Designing a nanobody against an Alba-like protein from Acidilobus

How does a binder cover a small hydrophobic patch while accommodating the charged and polar groups around it? That is the problem posed by this mostly helical site on the DNA/RNA-binding protein Alba-like domain-containing protein from Acidilobus. Burying hydrocarbon is generally favorable, but taking water away from a charge is costly unless a new partner replaces it.

Target sequence: MESRSRINVTSSSSAEDYALQAILEFNKGFKQVELYADSDDACKLVDVYLIMKQRMGEALRVVSADVGSSRPRGRNAGYLSIIIERLA

Starting nanobody: EVQLVESGGGLVQPGGSLTLSCAASGFTFSTYIMAWYRQAPGKKRELVAGVDTDGSTYYMDSVKGRFTISRDNAKNSVYLQMNSLRAEDTAVYYCAAISLSNGYADYWGQGTLVTVSS

Predicted structure:
Amino acid sequence: MESRSRINVTSSSSAEDYALQAILEFNKGFKQVELYADSDDACKLVDVYLIMKQRMGEALRVVSADVGSSRPRGRNAGYLSIIIERLA
Amino acid sequence: EVQLVESGGGLVQPGGSLTLSCAASGFTFSTYIMAWYRQAPGKKRELVAGVDTDGSTYYMDSVKGRFTISRDNAKNSVYLQMNSLRAEDTAVYYCAAISLSNGYADYWGQGTLVTVSS
Repeated sequence: MESRSRINVTSSSSAEDYALQAILEFNKGFKQVELYADSDDACKLVDVYLIMKQRMGEALRVVSADVGSSRPRGRNAGYLSIIIERLA
Repeated sequence: EVQLVESGGGLVQPGGSLTLSCAASGFTFSTYIMAWYRQAPGKKRELVAGVDTDGSTYYMDSVKGRFTISRDNAKNSVYLQMNSLRAEDTAVYYCAAISLSNGYADYWGQGTLVTVSS
């Protein structure tokens, strides 16, 4: 059983659409959802989280948040990852 | 007593169409996200489509343009219009009601079987 589902946040959908998807993904049998974006979409990823937090309040917990580089050579390609879970 | 009752499943040929319905009772339908999930034997549950309380929708990539989710709060019902059906759409389809305040599917239907076969 996979413990985590990953959503790649890009320009292809709105933050509201990604927030809906994330809520629905929890009910596929995953304990955690990872919201992942490269640096170009990091602000949208934060907006997705804030939309979910506004709705769920204390029922939503941040497990971890990571920033880093996926390409340390040449042009630096940053990423942001936020792993979240539902509380009872 | 809370109920979600799916209907509309059946046997259909590739390229055909079906409309699934999910009738809800026993809870405040208009405050829930409604969604269709599906599961084929031996496979993981898939999220097919969802509709938020404000009418916003989500679709899995393989069904975009072929499936349409809608809700009717006056009838406490959610629908899935399935067009251009393919063999890979064969599954048991489940209706679910997801609480906005905690994100849990509080209620699930019993499922309706859709078989796409020539």

Residues are numbered sequentially along each chain, without an antibody numbering scheme. The target's L20, I23 and L24 form the patch, flanked by acidic E16 and D17, polar Q21 and N27, and basic K28, R55 and R86. All structures and changes in binding here come from computation, not measurement. Each candidate is built on and compared with the reference, the best design so far, initially the starting nanobody.

1. Q: What does Y104W in CDR3 do? A: The candidate is predicted to bind better and becomes the reference. Tyrosine rests against target R86, while the larger tryptophan also reaches target I23, F26, N27 and M56. Its broader ring probably buries more surface. Neighboring contacts adjust too: binder Y37 gains a hydrogen bond to target N27 as binder G103 loses one.

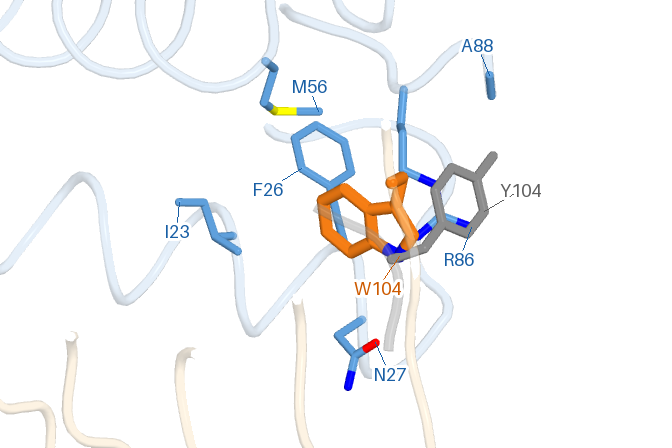
Y104W near target I23, F26, N27, M56 and R86, with the old binder laid onto the new pose (old side chain gray, new orange, target residues blue). Throughout, dashed lines are the polar contacts of just the one model drawn; the description keeps to bonds found in a majority of the models.

2. Q: How does D52S/Y58R/A105I/D106E, spanning CDR2 and CDR3, fare? A: It comes out ahead in the prediction, and all four replacements carry forward. In a shifted pose, binder S52 stays against target L20 and trades the aspartate's salt bridge with target R55 for a hydrogen bond to target E16. Binder R58 keeps the tyrosine's contacts with target L20 and Q21, adding a hydrogen bond to Q21 and packing on target L24. Binder I105 engages target N27 through packing and a backbone hydrogen bond, where alanine has no steady contact, and position 106 loses its faint touch on N27. The new hydrogen bonds may help, but no replacement is isolated.

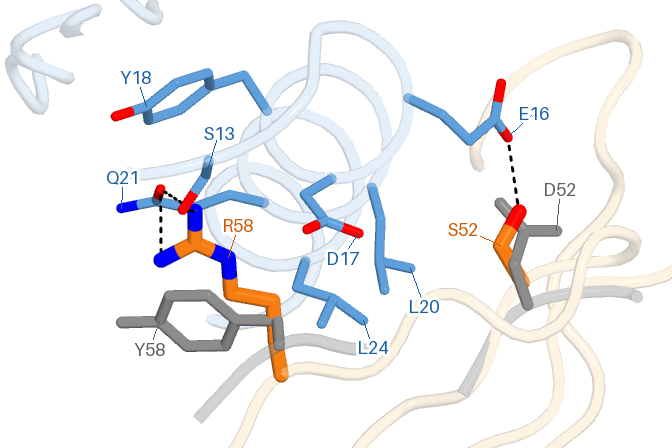
Y58R and D52S with target E16, D17, L20, Q21 and L24.

3. Q: What follows from T53I/D54L/S56Y in CDR2? A: Predicted binding improves, making this the new reference. Binder D54 holds a negative charge near target E16, whereas leucine keeps the contact without the repulsion. Binder S56 only grazes the site, while tyrosine lies across target S14, E16 and D17 and hydrogen-bonds to S14. Position 53 stays peripheral. Charge relief and added coverage plausibly outweigh the loss of binder I105's backbone hydrogen bond.

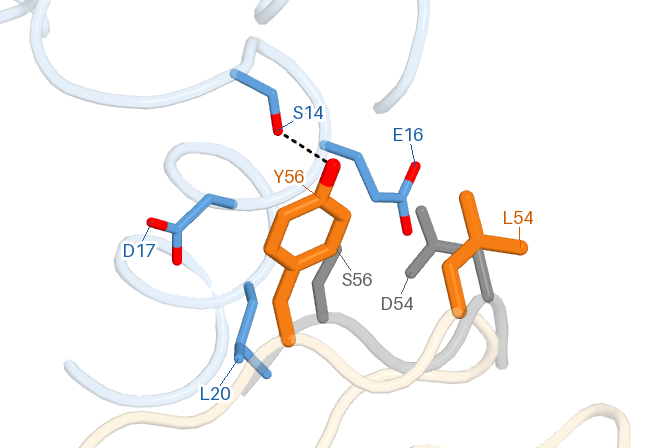
S56Y and D54L beside target S14, E16, D17 and L20.

4. Q: Where does Y56H/R58T/I105L, in CDR2 and CDR3, stand? A: It falls far behind in the prediction and is dropped. In the reference, binder Y56 hydrogen-bonds to target S14, R58 forms a salt bridge with target D17, and I105 meets target N27. Threonine lacks arginine's reach and charge, which may matter, but the candidate has no reliable pose from which to read new contacts.

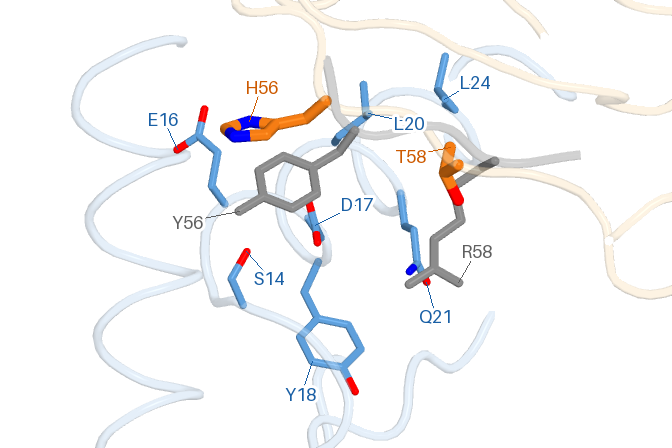
R58T and Y56H with target S14, D17, L20, Q21 and L24.

5. Q: What about I33V/Y56W/R58K/N102G, across all three CDRs? A: It is predicted to bind far worse, so the reference stays. Valine shortens a side chain that covers target L20 and I23, tryptophan lacks tyrosine's hydroxyl, and lysine offers fewer hydrogen bonds than arginine. Glycine may also loosen CDR3. Even similar side chains could add up to a poor fit, though the uncertain pose leaves the cause open.

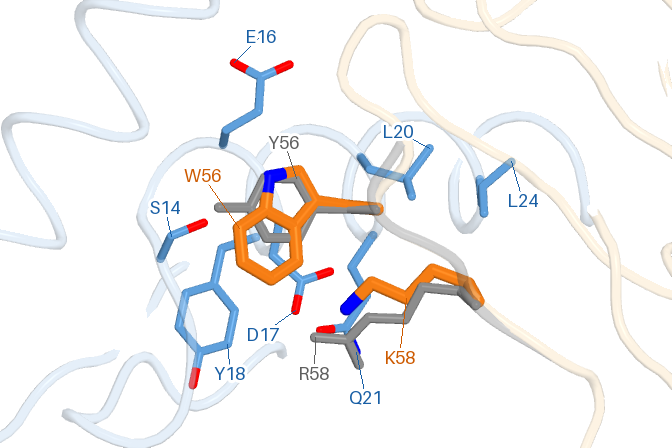
R58K and Y56W laid onto the reference pose, near target S14, D17 and Q21.

6. Q: How does Y56T/I98A/G103L, in CDR2 and CDR3, compare? A: The prediction puts it far behind, and it is set aside. No dependable pose emerges. Smaller side chains could forfeit binder Y56's coverage and I98's contact with target N27. Binder G103 hydrogen-bonds through its backbone to target N27 and R86, an arrangement that leucine might disturb.

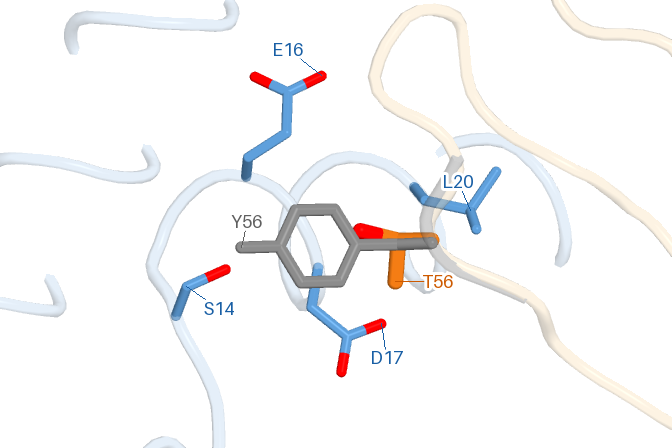
Y56T on the reference pose, beside target S14, E16 and D17.

7. Q: What is the effect of L54K/G103A/I105S, in the same loops? A: Predicted binding is far worse, and the reference holds. Lysine might seem a good partner for target E16, which binder L54 touches. However, the candidate also alters the glycine and isoleucine that meet target N27. It cannot be placed with confidence, so lysine's own effect remains unknown.

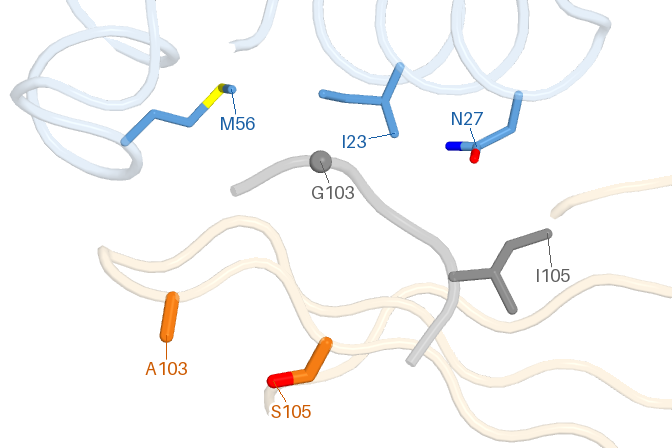
G103A and I105S on the reference pose, with target I23, N27 and M56.

8. Q: How does G50I/Y56S/N102Y, also in CDR2 and CDR3, turn out? A: It comes out far behind in the prediction and is discarded. Binder G50 skims target L20 and L24, and N102 skims target M56, A59 and R86, but light contact need not mean room for bulk. Crowding or the loss of binder Y56's ring could be responsible; the pose is too uncertain to tell.

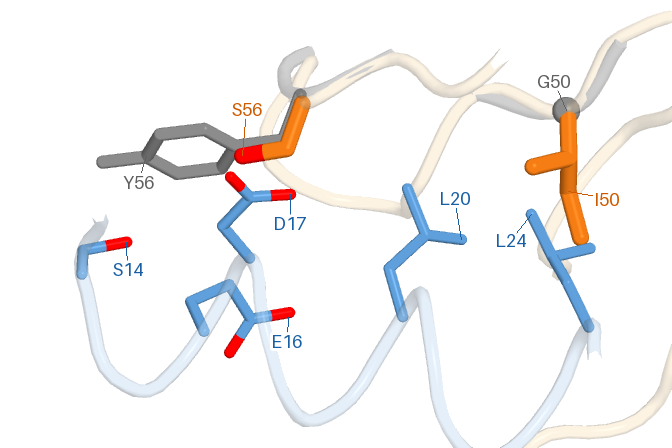
Y56S and G50I on the reference pose, near target S14, D17, L20 and L24.

9. Q: What happens with S52R/T57S in CDR2 together with I98F in CDR3? A: The candidate is predicted to bind far worse and is not kept. Binder S52 sits against target L20 and I98 against target N27, while T57 is marginal. Much larger side chains at the two packed positions may not fit, although no trustworthy pose confirms this.

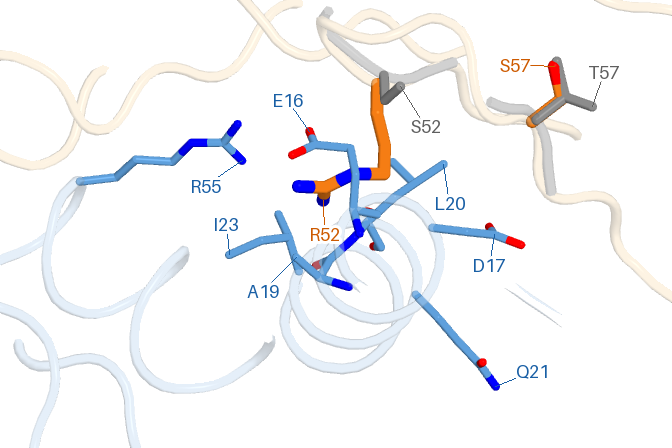
S52R and T57S on the reference pose, with target E16, D17, L20 and R55.

10. Q: What does Y56I in CDR2 do alone? A: Predicted binding is about the same, so tyrosine stays. Isoleucine still lies against target E16 and D17 but gives up target S14, and binder R58 loses contact with target L24. The S14 hydrogen bond therefore seems dispensable, which cautions against blaming its loss for the earlier setbacks.

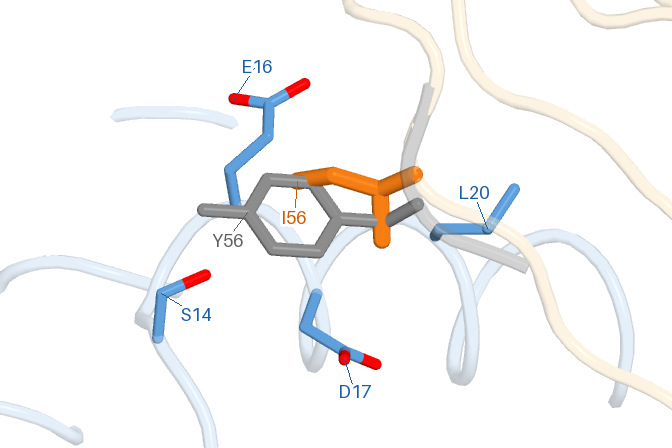
Y56I beside target S14, E16, D17 and L20.

11. Q: How does I53F in CDR2 fare? A: It draws level in the prediction and is not adopted. Isoleucine only brushes target E16 and R55, whereas phenylalanine packs against R55. Binder L100 loses its own contact with that arginine, so the two changes may cancel.

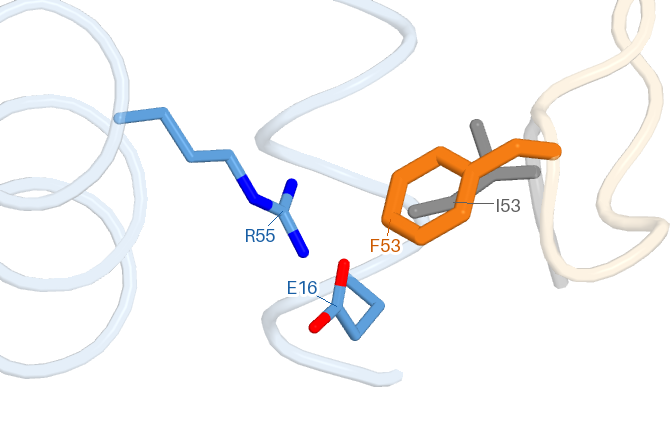
I53F with target E16 and R55.

12. Q: What comes of Y56A/S101G/N102S/G103Q, in CDR2 and CDR3? A: It trails far behind in the prediction, leaving the reference in place. Alanine removes the ring covering target E16 and D17. Binder S101 and N102 make only glancing contacts near target M56, but glutamine replaces the glycine bonded to target N27 and R86. Lost packing and a reshaped loop are both possible, and the pose is unresolved.

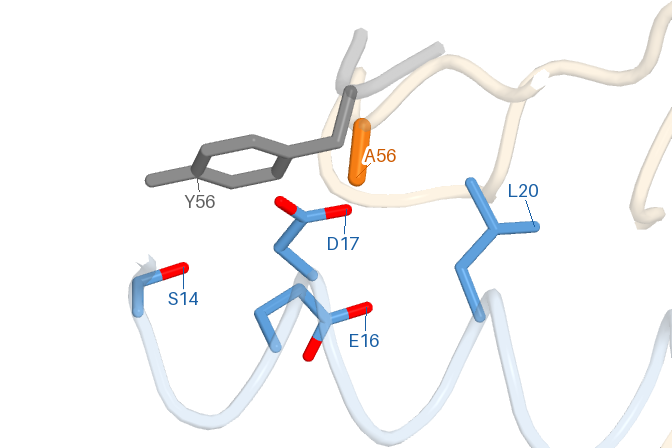
Y56A on the reference pose, near target S14, E16 and D17.

13. Q: Where does R58W in CDR2 stand? A: It is predicted to bind about as well, and arginine is retained. Tryptophan gives up the salt bridge to target D17, the hydrogen bond to target Q21 and the contact with target L20, lying along target Q21, L24 and K28. Binder Y56 also loses target S14. Broad aromatic packing may compensate for the missing polar interactions.

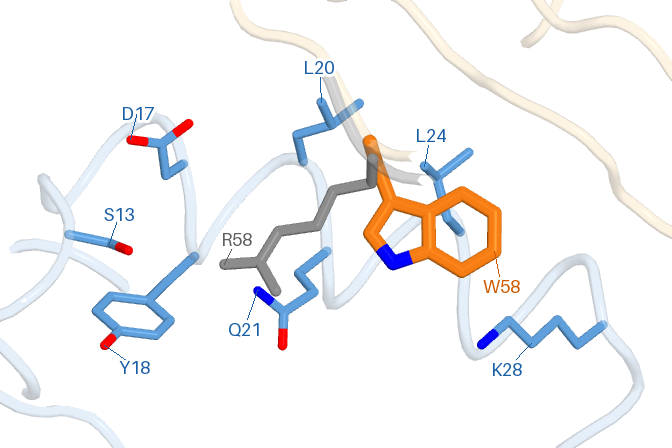
R58W with target D17, L20, Q21, L24 and K28.

14. Q: What about G50N/Y56D/L100E/W104S, in CDR2 and CDR3? A: Predicted binding is far worse, and nothing carries forward. Aspartate would bring negative charge toward target E16 and D17. Serine removes the tryptophan that, in the current reference, rests on target R86 and A88 and hydrogen-bonds to the target L87 backbone. Asparagine adds polarity near target L20 and L24, though glutamate could suit target R55. Without a credible pose, these remain inferences.

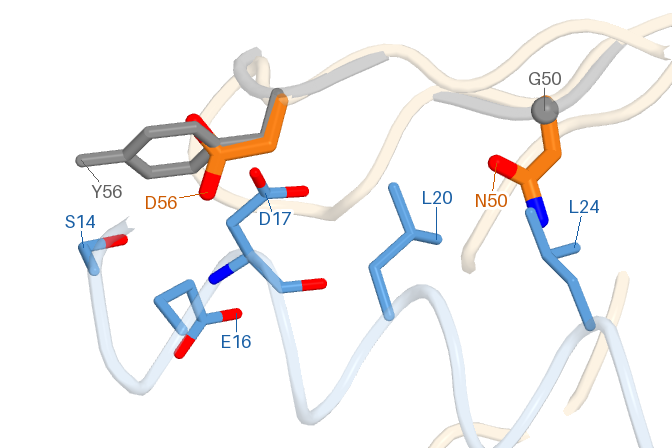
Y56D and G50N on the reference pose, beside target E16, D17, L20 and L24.

15. Q: How does S52Y/S101G/I105L, in the same loops, compare? A: The prediction places it far behind, so the reference stands. Tyrosine may be too large where binder S52 meets target L20, and leucine changes the branching of the side chain against target N27. Glycine could add flexibility at the lightly touching position 101. No firm pose distinguishes these explanations.

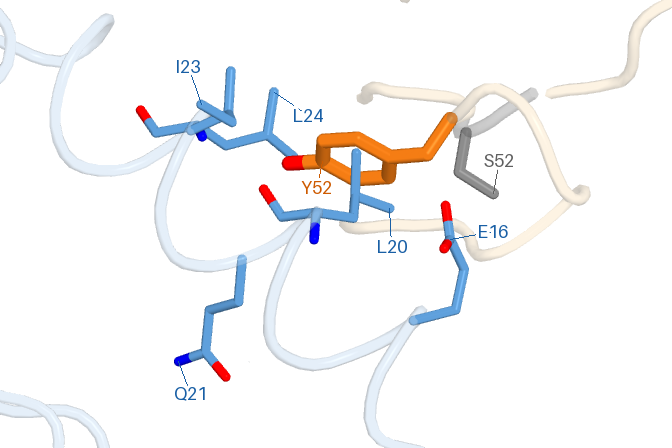
S52Y on the reference pose, with target E16, L20, I23 and L24.

16. Q: What does S101G in CDR3 do by itself? A: Predicted binding hardly changes, and serine stays. Both residues merely graze target R55, M56 and A59. This suggests that candidate 15 suffers from S52Y, I105L or the combination of replacements.

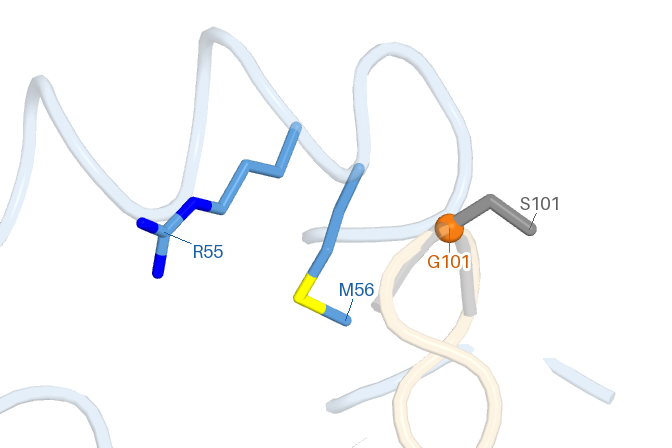
S101G near target R55 and M56.

17. Q: What is the effect of T57D in CDR2? A: It comes out about even in the prediction, and the reference is kept. Either side chain makes only faint contact with target D17 and L20. The added negative charge is probably too peripheral to be penalized.

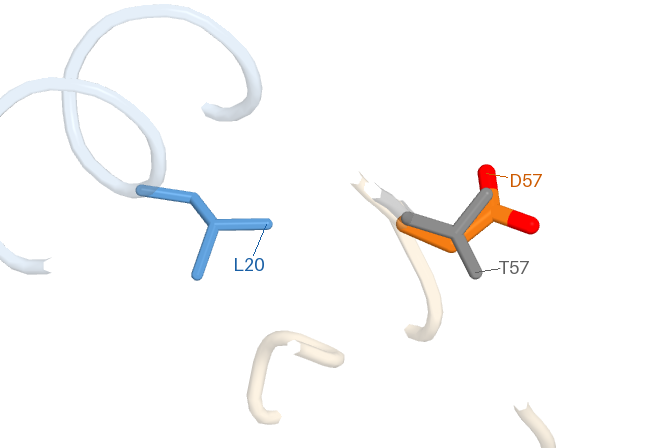
T57D beside target L20.

The best design overall is candidate 3, which carries D52S/T53I/D54L/S56Y/Y58R/Y104W/A105I/D106E. It is predicted to bind far better than the starting nanobody, with a confidently modelled interface.

Final sequence: EVQLVESGGGLVQPGGSLTLSCAASGFTFSTYIMAWYRQAPGKKRELVAGVSILGYTRYMDSVKGRFTISRDNAKNSVYLQMNSLRAEDTAVYYCAAISLSNGWIEYWGQGTLVTVSS

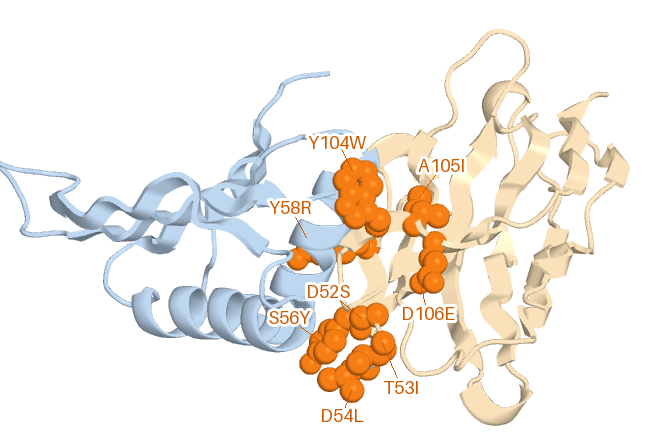
The final complex, with the target pale blue, the binder pale orange and side chains that differ from the start as orange spheres.

What does this target want from a binder? The predictions favor hydrophobic cover for target L20, I23 and L24, supplied by binder I33 and framework L47, with a small serine at position 52. Facing target E16 and D17, they favor uncharged leucine at binder position 54 and a substantial neutral side chain at 56, where tyrosine and isoleucine do about equally well. Position 58 suits a large residue that reaches along the helix, either arginine or tryptophan.

In CDR3, tryptophan at 104 is the only replacement with a predicted gain on its own. The favored arrangement also keeps binder G103 for backbone hydrogen bonds, L100 against target R55, and I98, I105 and framework Y37 around target N27. Binder positions 53, 57 and 101 each tolerate the single replacement tried.

The predictions argue against bulk at binder positions 50 and 52, acids at 54 and 56, replacing G103 and shrinking W104. Each of these cautions rests on candidates with several replacements, so none is established alone.